Designing a minibinder against PemK

The target is the bacterial growth inhibitor PemK: MSLPKPIPGLVISYSYLWVREYGKGAEEGRKSRPCAIVAARRIVEGREVVTVVPITHSAPADPVDAVEIPAQLKAHLGLDETPSWIVVTETNDFLWPGPDLRPIAGSKPSRFDYGMLPPRFYAYLRDRILQAHASRTLQQVRRTE

The starting design, a 66-residue minibinder: MYKGLTSNEWFQLSYKAYQEKDYKEAKKIFEELVKQFAGKIEEDENYPFFALLYQAYEEAVEEAAQ

Structure prediction before any mutation:
Amino acid sequence: MSLPKPIPGLVISYSYLWVREYGKGAEEGRKSRPCAIVAARRIVEGREVVTVVPITHSAPADPVDAVEIPAQLKAHLGLDETPSWIVVTETNDFLWPGPDLRPIAGSKPSRFDYGMLPPRFYAYLRDRILQAHASRTLQQVRRTE
Amino acid sequence: MYKGLTSNEWFQLSYKAYQEKDYKEAKKIFEELVKQFAGKIEEDENYPFFALLYQAYEEAVEEAAQ
Repeated sequence: MSLPKPIPGLVISYSYLWVREYGKGAEEGRKSRPCAIVAARRIVEGREVVTVVPITHSAPADPVDAVEIPAQLKAHLGLDETPSWIVVTETNDFLWPGPDLRPIAGSKPSRFDYGMLPPRFYAYLRDRILQAHASRTLQQVRRTE
Repeated sequence: MYKGLTSNEWFQLSYKAYQEKDYKEAKKIFEELVKQFAGKIEEDENYPFFALLYQAYEEAVEEAAQ
């Protein structure tokens, strides 16, 4: 079993914990979903903390809360045809690889990632996340272990 | 004045400089941030966003040099 390196722009299969669920006392995500790595950093030698944003089929109520993924990009990543958005108002932070990194269902051998966001799309996503943080509309969930 | 600011206030200064494309000022603020937090910046709740901002700044500086 081979894990990818956690680099910005990588889309992983992750058991994401929504802020709303976390606020109700949940300690685990309900299912795995594609999540984009937006930052990865070393805290202590040999340890990396990763920040991810979730991908969902739920359209945002407010367009400023998410970035729609273009259909061609979804095809490139091997995602389904249902419209998808990257939510930019919340994150999960965790120590890589952590217990919530999940293999993509049906992958053989097991794969944990869908591939990379194109550089220009990643840069746009990053700017949207920075804007949400600067506007205090972004909430972080720090995952344990 | 940079001294005595919270990490969020440091982020806001850096982000404003980045948005205004004042990359010399953004670099200066980021370097002062590192000094002020003396090896504890990685423990700060704002650290992921400092990392993103620094990455954005580096890309912007590299593109301007092209």

The site combines a target helix, including Tyr122, Arg126, Ile129, Leu130, His133 and Ala134, with strand residues such as Val38, Arg41 and Gln140. The binder meets it mainly through helices 1 and 3. All structures and outcomes here are computed, and none has been tested by experiment. Each variant is built from, and compared with, the best design so far, called the incumbent.

Is the Glu45Arg/Leu53Pro variant a better binder than the incumbent?

Prediction: No, it is expected to be poorer. Binder loop residue 45 keeps its hydrogen bond to target Gln140, which uses the backbone. Binder Leu53 rests against target Leu130, whereas proline hardly reaches it and may also distort helix 3. Proline is the likelier culprit, though neither mutation is tested alone.

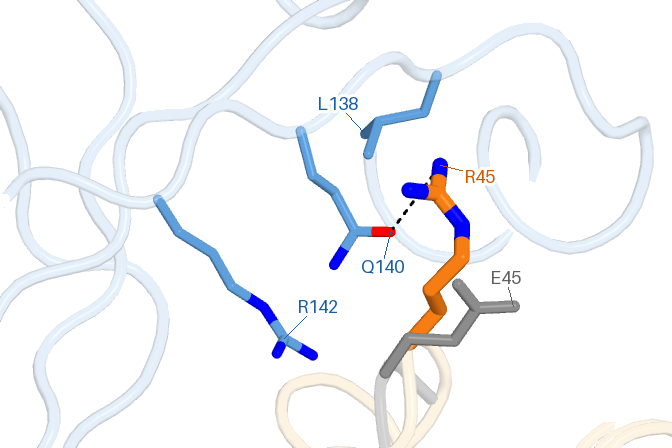
Glu45Arg near target Leu138, Gln140 and Arg142, with the old side chain gray, the new one orange and target residues blue. In every panel, a dashed line is a polar contact in that particular model; the discussion ignores those that don't recur across predictions.

Can the Phe49Glu variant out-bind the incumbent?

Prediction: No, it is modelled to fall far short. In binder helix 3, Phe49 nestles among target Ile129, His133, Leu138 and Gln140. Glutamate keeps only Gln140, and the binder shifts, losing its hydrogen bonds to Gln140 and His133. A charge probably suits this largely nonpolar pocket badly.

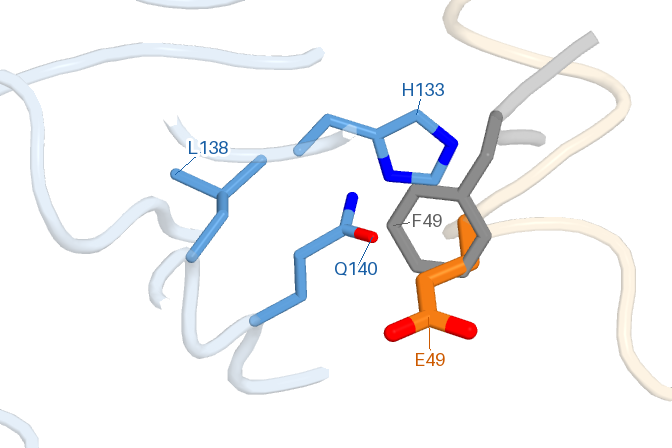
Phe49Glu with target His133, Leu138 and Gln140, the old binder laid onto the new pose.

Is the effect of Tyr15Ile/Ala56Trp on affinity positive, negative, or null?

Prediction: Negative. In binder helix 1, Tyr15 covers target Leu130 and Ala134, which isoleucine only grazes. In helix 3, Ala56 touches target Arg126, while tryptophan also reaches Val38, Ile129 and Leu130 and hydrogen-bonds to the Val38 backbone. The binder moves, and its Phe49 loses target Ile129, so the new contacts may come at the expense of old ones.

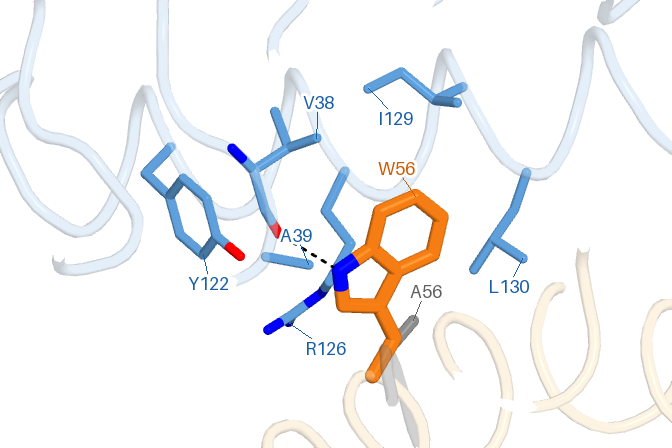
Ala56Trp with target Val38, Arg126, Ile129 and Leu130, the old binder laid onto the new pose.

Which binds the target more tightly, the Glu59Gly variant or the incumbent?

Prediction: The incumbent. Binder Glu59, in helix 3, forms a salt bridge with target Arg126, and glycine makes no lasting contact. The lost charge pair is a plausible cause, as is glycine's tendency to loosen helices.

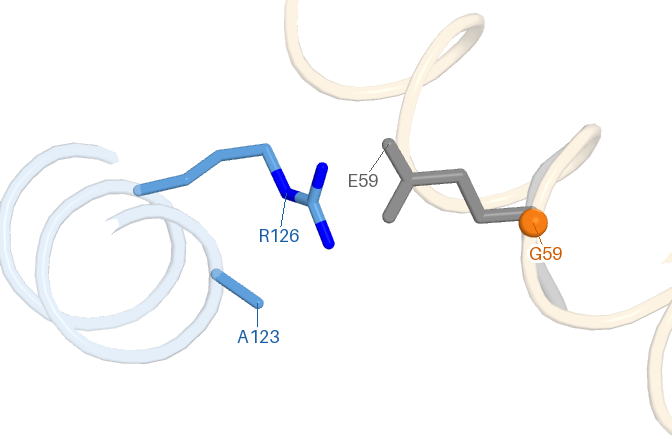
Glu59Gly beside target Ala123 and Arg126.

Does Tyr47Gln help or harm binding?

Prediction: Neither, really. Both side chains lie against target Arg41 from binder helix 3, which suggests that this contact does not need a ring.

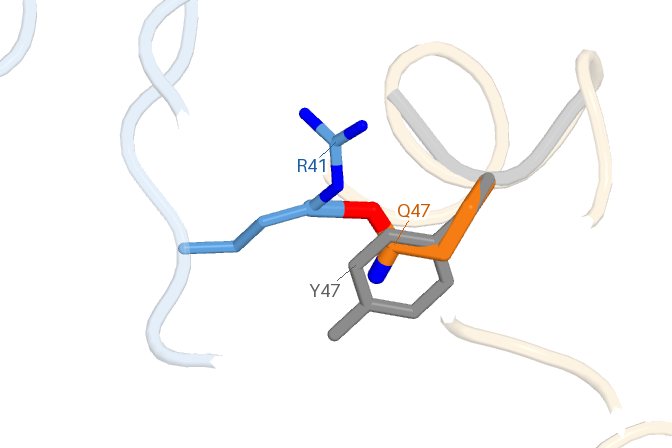
Tyr47Gln beside target Arg41.

Is Gln12Val/Phe49Thr an upgrade?

Prediction: No, a downgrade. In binder helix 1, valine still touches target Ala134 but cannot make glutamine's hydrogen bond to its backbone. Binder Thr49 keeps target Gln140 and hydrogen-bonds to Asp93, leaving Ile129, His133 and Leu138 as the pose changes. Either loss could contribute.

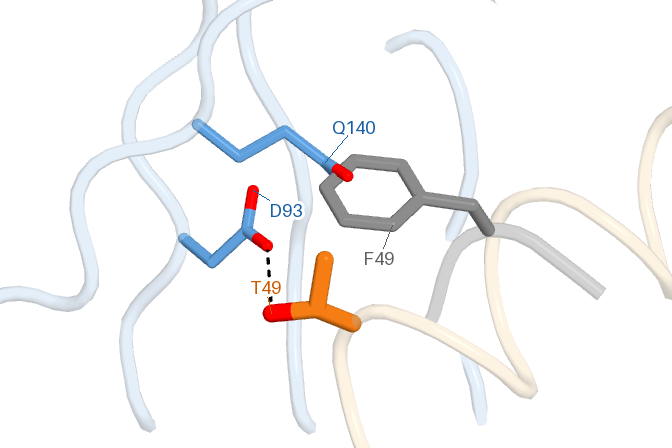
Phe49Thr with target Asp93 and Gln140, the old binder laid onto the new pose.

Is the Phe11Tyr/Gln12Gly/Phe49Ile variant a better binder than the incumbent?

Prediction: No, it is expected to be far poorer. Binder Phe11, in helix 1, normally sits against target Leu130, His133 and Ala134. Here it gains a hydroxyl, its neighbor Gln12 loses the side chain that holds target Ala134, and the ring at binder position 49 disappears. The variant cannot be placed reliably on the target, so contacts cannot apportion the blame.

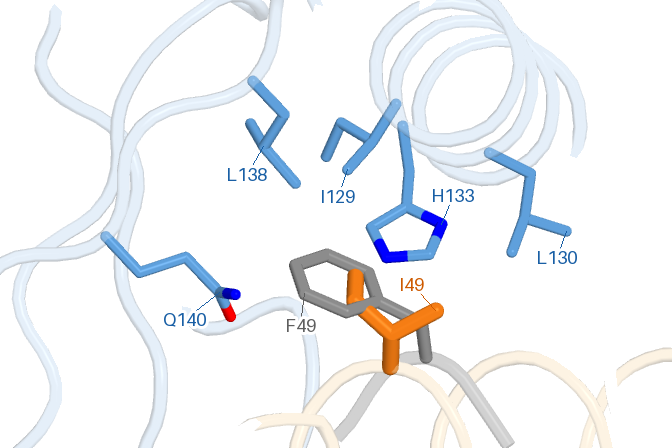
Phe49Ile with target Ile129, Leu130, His133, Leu138 and Gln140.

Can the Phe11Leu variant out-bind the incumbent?

Prediction: No, it falls short. Leucine keeps target His133 but loses Leu130 and Ala134. It is still hydrophobic, but apparently lacks the breadth to span this face of the target helix.

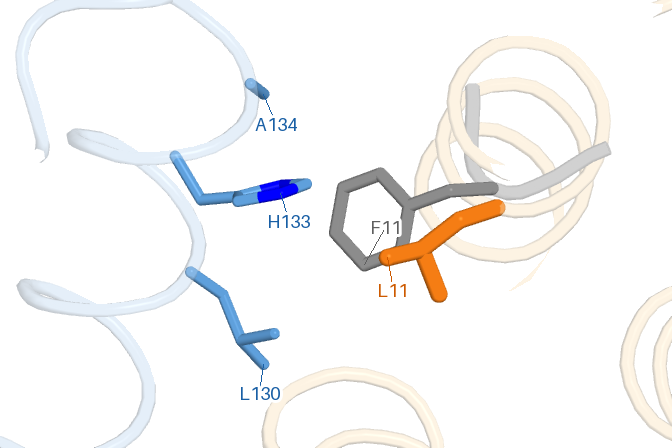
Phe11Leu beside target Leu130, His133 and Ala134.

Is the effect of Phe49Leu/Leu53Tyr on affinity positive, negative, or null?

Prediction: Strongly negative. Binder Leu49 retains target His133 and Leu138 but loses Ile129 and Gln140. Binder Tyr53 meets target Leu130 as leucine does, while farther along helix 3, binder Gln55 lets go of target Tyr122. An underfilled pocket, extra bulk beside it, or both may be responsible.

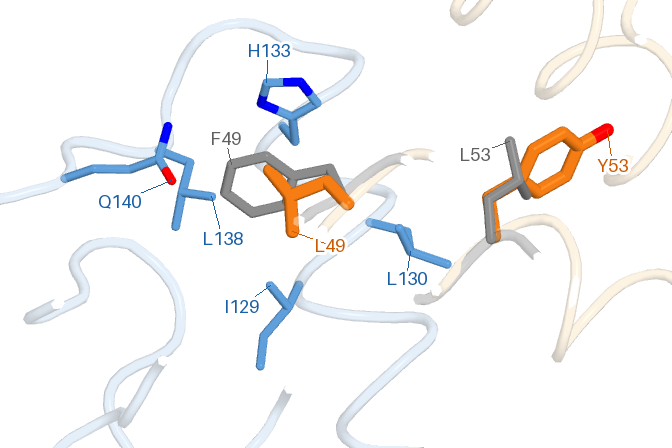
Phe49Leu/Leu53Tyr with target Ile129, Leu130, His133, Leu138 and Gln140.

Which binds more tightly, the Tyr47Ser/Phe49Leu variant or the incumbent?

Prediction: The incumbent, by a wide margin. Serine gives up target Arg41 and only brushes Arg142, and leucine holds just Gln140 of the pocket. The binder settles differently, perhaps because shrinking two nearby side chains leaves helix 3 poorly seated.

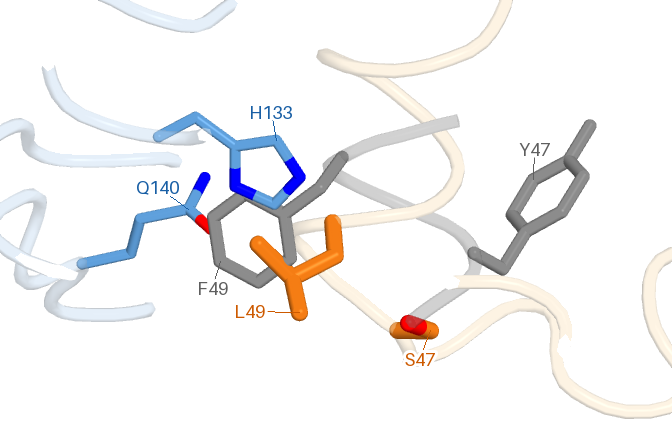
Tyr47Ser/Phe49Leu with target His133 and Gln140, the old binder laid onto the new pose.

Does Tyr15Ser help or harm binding?

Prediction: It harms it greatly. Binder Tyr15 lies across target Leu130 and Ala134, and with serine no dependable pose emerges. Serine offers a hydroxyl without a ring, so the missing nonpolar surface is the likely problem.

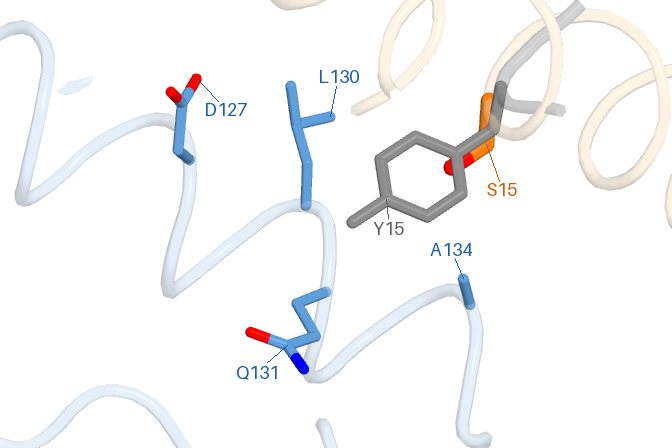
Tyr15Ser with target Asp127, Leu130, Gln131 and Ala134.

Is Phe49Ser an upgrade?

Prediction: No, a large downgrade. Serine leaves the pocket and merely skims target Asp93, Gln140 and Arg142. The binder shifts, its Phe11 parting from target Leu130 and its Asn46 losing a hydrogen bond to target His133. Since a neutral residue also fails, the loss of the ring may explain glutamate's result as well.

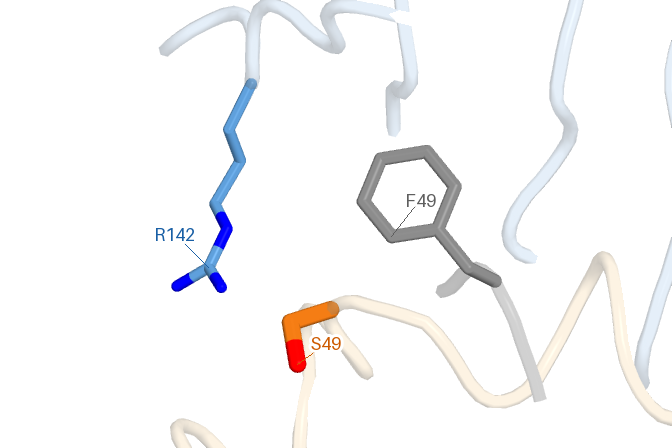
Phe49Ser with target Arg142, the old binder laid onto the new pose.

Is the Glu42Gln/Gln55Trp/Glu59Trp variant a better binder than the incumbent?

Prediction: No, it is expected to be much poorer. Binder loop residue 42 goes from glancing contact to resting on target Ile43. Binder residue 55 trades hydrogen bonds with target Tyr122 and Arg126 for contact with Pro8, and residue 59 trades its salt bridge for target Pro119. Stripping Arg126 of two polar partners is a likely cost, though the mutations are not separated.

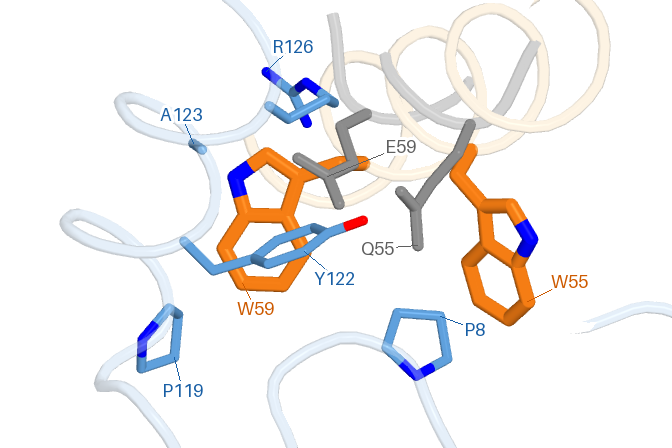
Gln55Trp/Glu59Trp with target Pro8, Pro119, Tyr122 and Arg126.

Can the Phe11Met variant out-bind the incumbent?

Prediction: No, it falls far short. Like leucine, methionine keeps target His133 and loses Leu130 and Ala134, again pointing to a need for the broad ring. Binder Gln12 also stops nestling against target Ala134. Methionine's flexibility may add to the penalty.

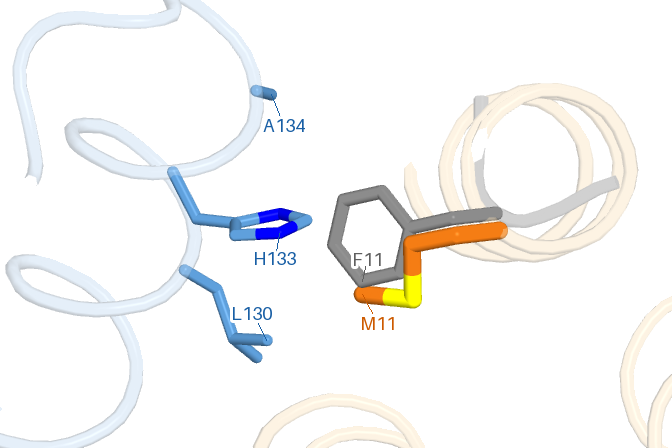
Phe11Met beside target Leu130, His133 and Ala134.

Is the effect of Leu33Tyr on affinity positive, negative, or null?

Prediction: Positive, and this variant becomes the incumbent. Position 33, in binder helix 2, makes no stable target contact before or after. Binder Tyr18 gains a hydrogen bond to target Asp127, but so it does in several losing variants. The contacts do not explain the gain.

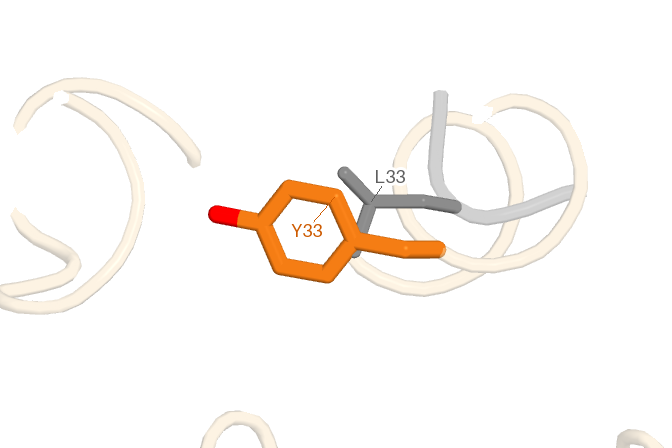
Leu33Tyr, with no target residue near enough to draw.

Which binds more tightly, the Ala51Ile/Gln55Glu variant or the incumbent?

Prediction: The variant, so both mutations are carried forward with Leu33Tyr. In binder helix 3, Ile51 reaches target Arg41, which alanine does not. Binder Glu55 loses glutamine's hydrogen bond to target Tyr122 and sits only loosely near Arg126. Added packing and attraction to the arginine are both plausible, and neither mutation can claim the credit alone.

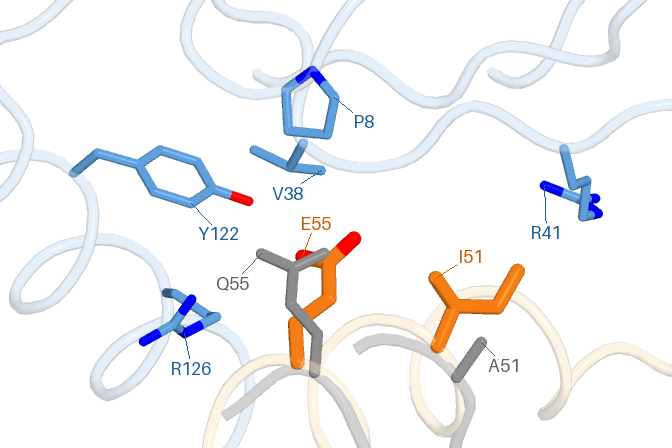
Ala51Ile/Gln55Glu with target Pro8, Val38, Arg41, Tyr122 and Arg126.

Does Asn8Asp/Ala26Val/Glu42Asp help or harm binding?

Prediction: It helps, and all three mutations join the incumbent. In binder helix 1, residue 8 loses a hydrogen bond to target Arg136, while residue 26 in helix 2 has no lasting target contact either way. Binder Asp42 keeps target Ile43 and adds a hydrogen bond to the backbone of Val44. The shorter acid may fit better here, but its share is unknown.

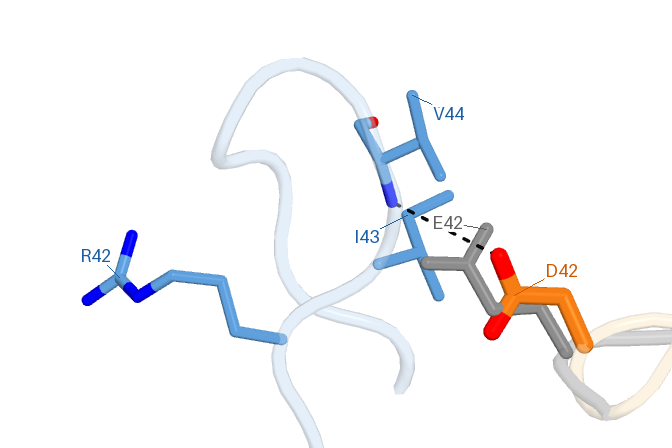
Glu42Asp beside target Arg42, Ile43 and Val44.

Is Tyr15Phe/Glu45Phe an upgrade?

Prediction: No, more of a sidegrade, so the incumbent stays. Binder Phe15 covers target Leu130, Gln131 and Ala134 just as tyrosine now does, suggesting that the hydroxyl is dispensable. Binder Phe45 keeps the backbone hydrogen bond and adds packing against target Gln140 and Arg142, with no net benefit for the pair.

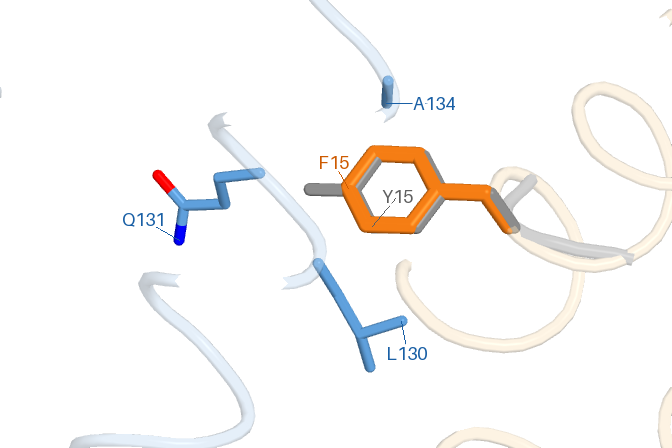
Tyr15Phe beside target Leu130, Gln131 and Ala134.

Is the Asn46Phe variant a better binder than the incumbent?

Prediction: No, it is expected to be poorer. Early in binder helix 3, Asn46 hydrogen-bonds to target His133, against which phenylalanine can only lean. Binder Tyr18 also loses target Asp127 and Leu130. A small polar partner seems to suit this histidine better.

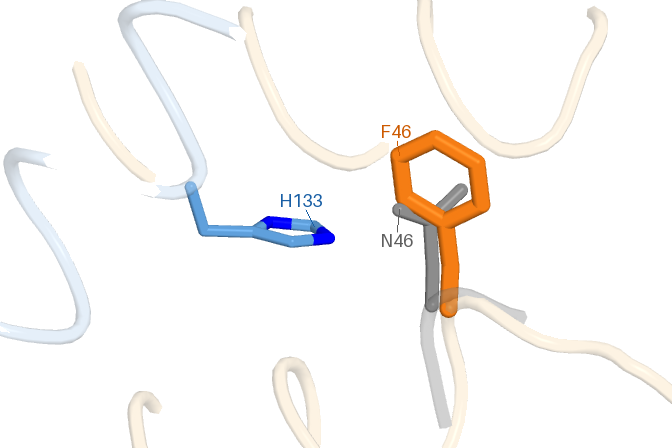
Asn46Phe beside target His133.

The best design overall carries Asn8Asp/Ala26Val/Leu33Tyr/Glu42Asp/Ala51Ile/Gln55Glu and is predicted to bind far better than the start: MYKGLTSDEWFQLSYKAYQEKDYKEVKKIFEEYVKQFAGKIDEDENYPFFILLYEAYEEAVEEAAQ

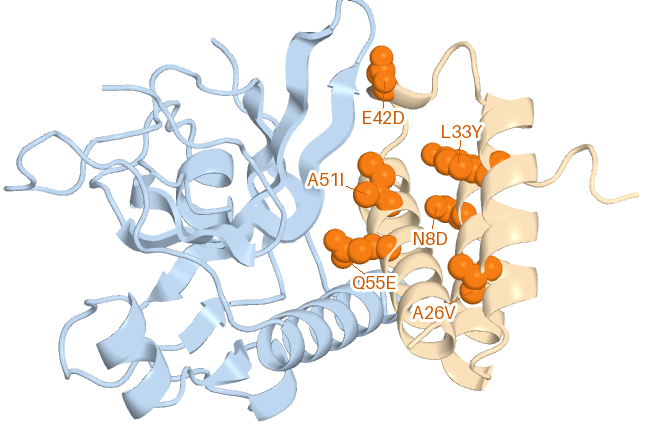
The final complex, with the target pale blue, the binder pale orange and side chains that differ from the start as orange spheres.

In this confidently modelled interface, the predictions favor an aromatic core on the binder. Phe49 fills the pocket formed by target Ile129, His133, Leu138 and Gln140, while Phe11 and a ring at position 15 cover target Leu130 and Ala134. Binder Tyr18, Leu52 and Leu53 complete the packing around target Leu130.

Around that core, they favor matched polar groups. In the final model, binder Glu55 and Glu59 both form salt bridges with target Arg126, binder Asn46 hydrogen-bonds to target His133, and binder Gln12 and Asp42 bond to the target backbone. Binder Tyr47, Pro48 and Ile51 lie along target Arg41, with glutamine also tolerated at 47.

The predictions argue against replacing the rings at binder positions 11, 15 and 49 with nonaromatic residues, removing the acid at 59, or swapping polar partners for large hydrophobes. Proline at 53 and tryptophan at 56 also look risky, though each appears only alongside another mutation.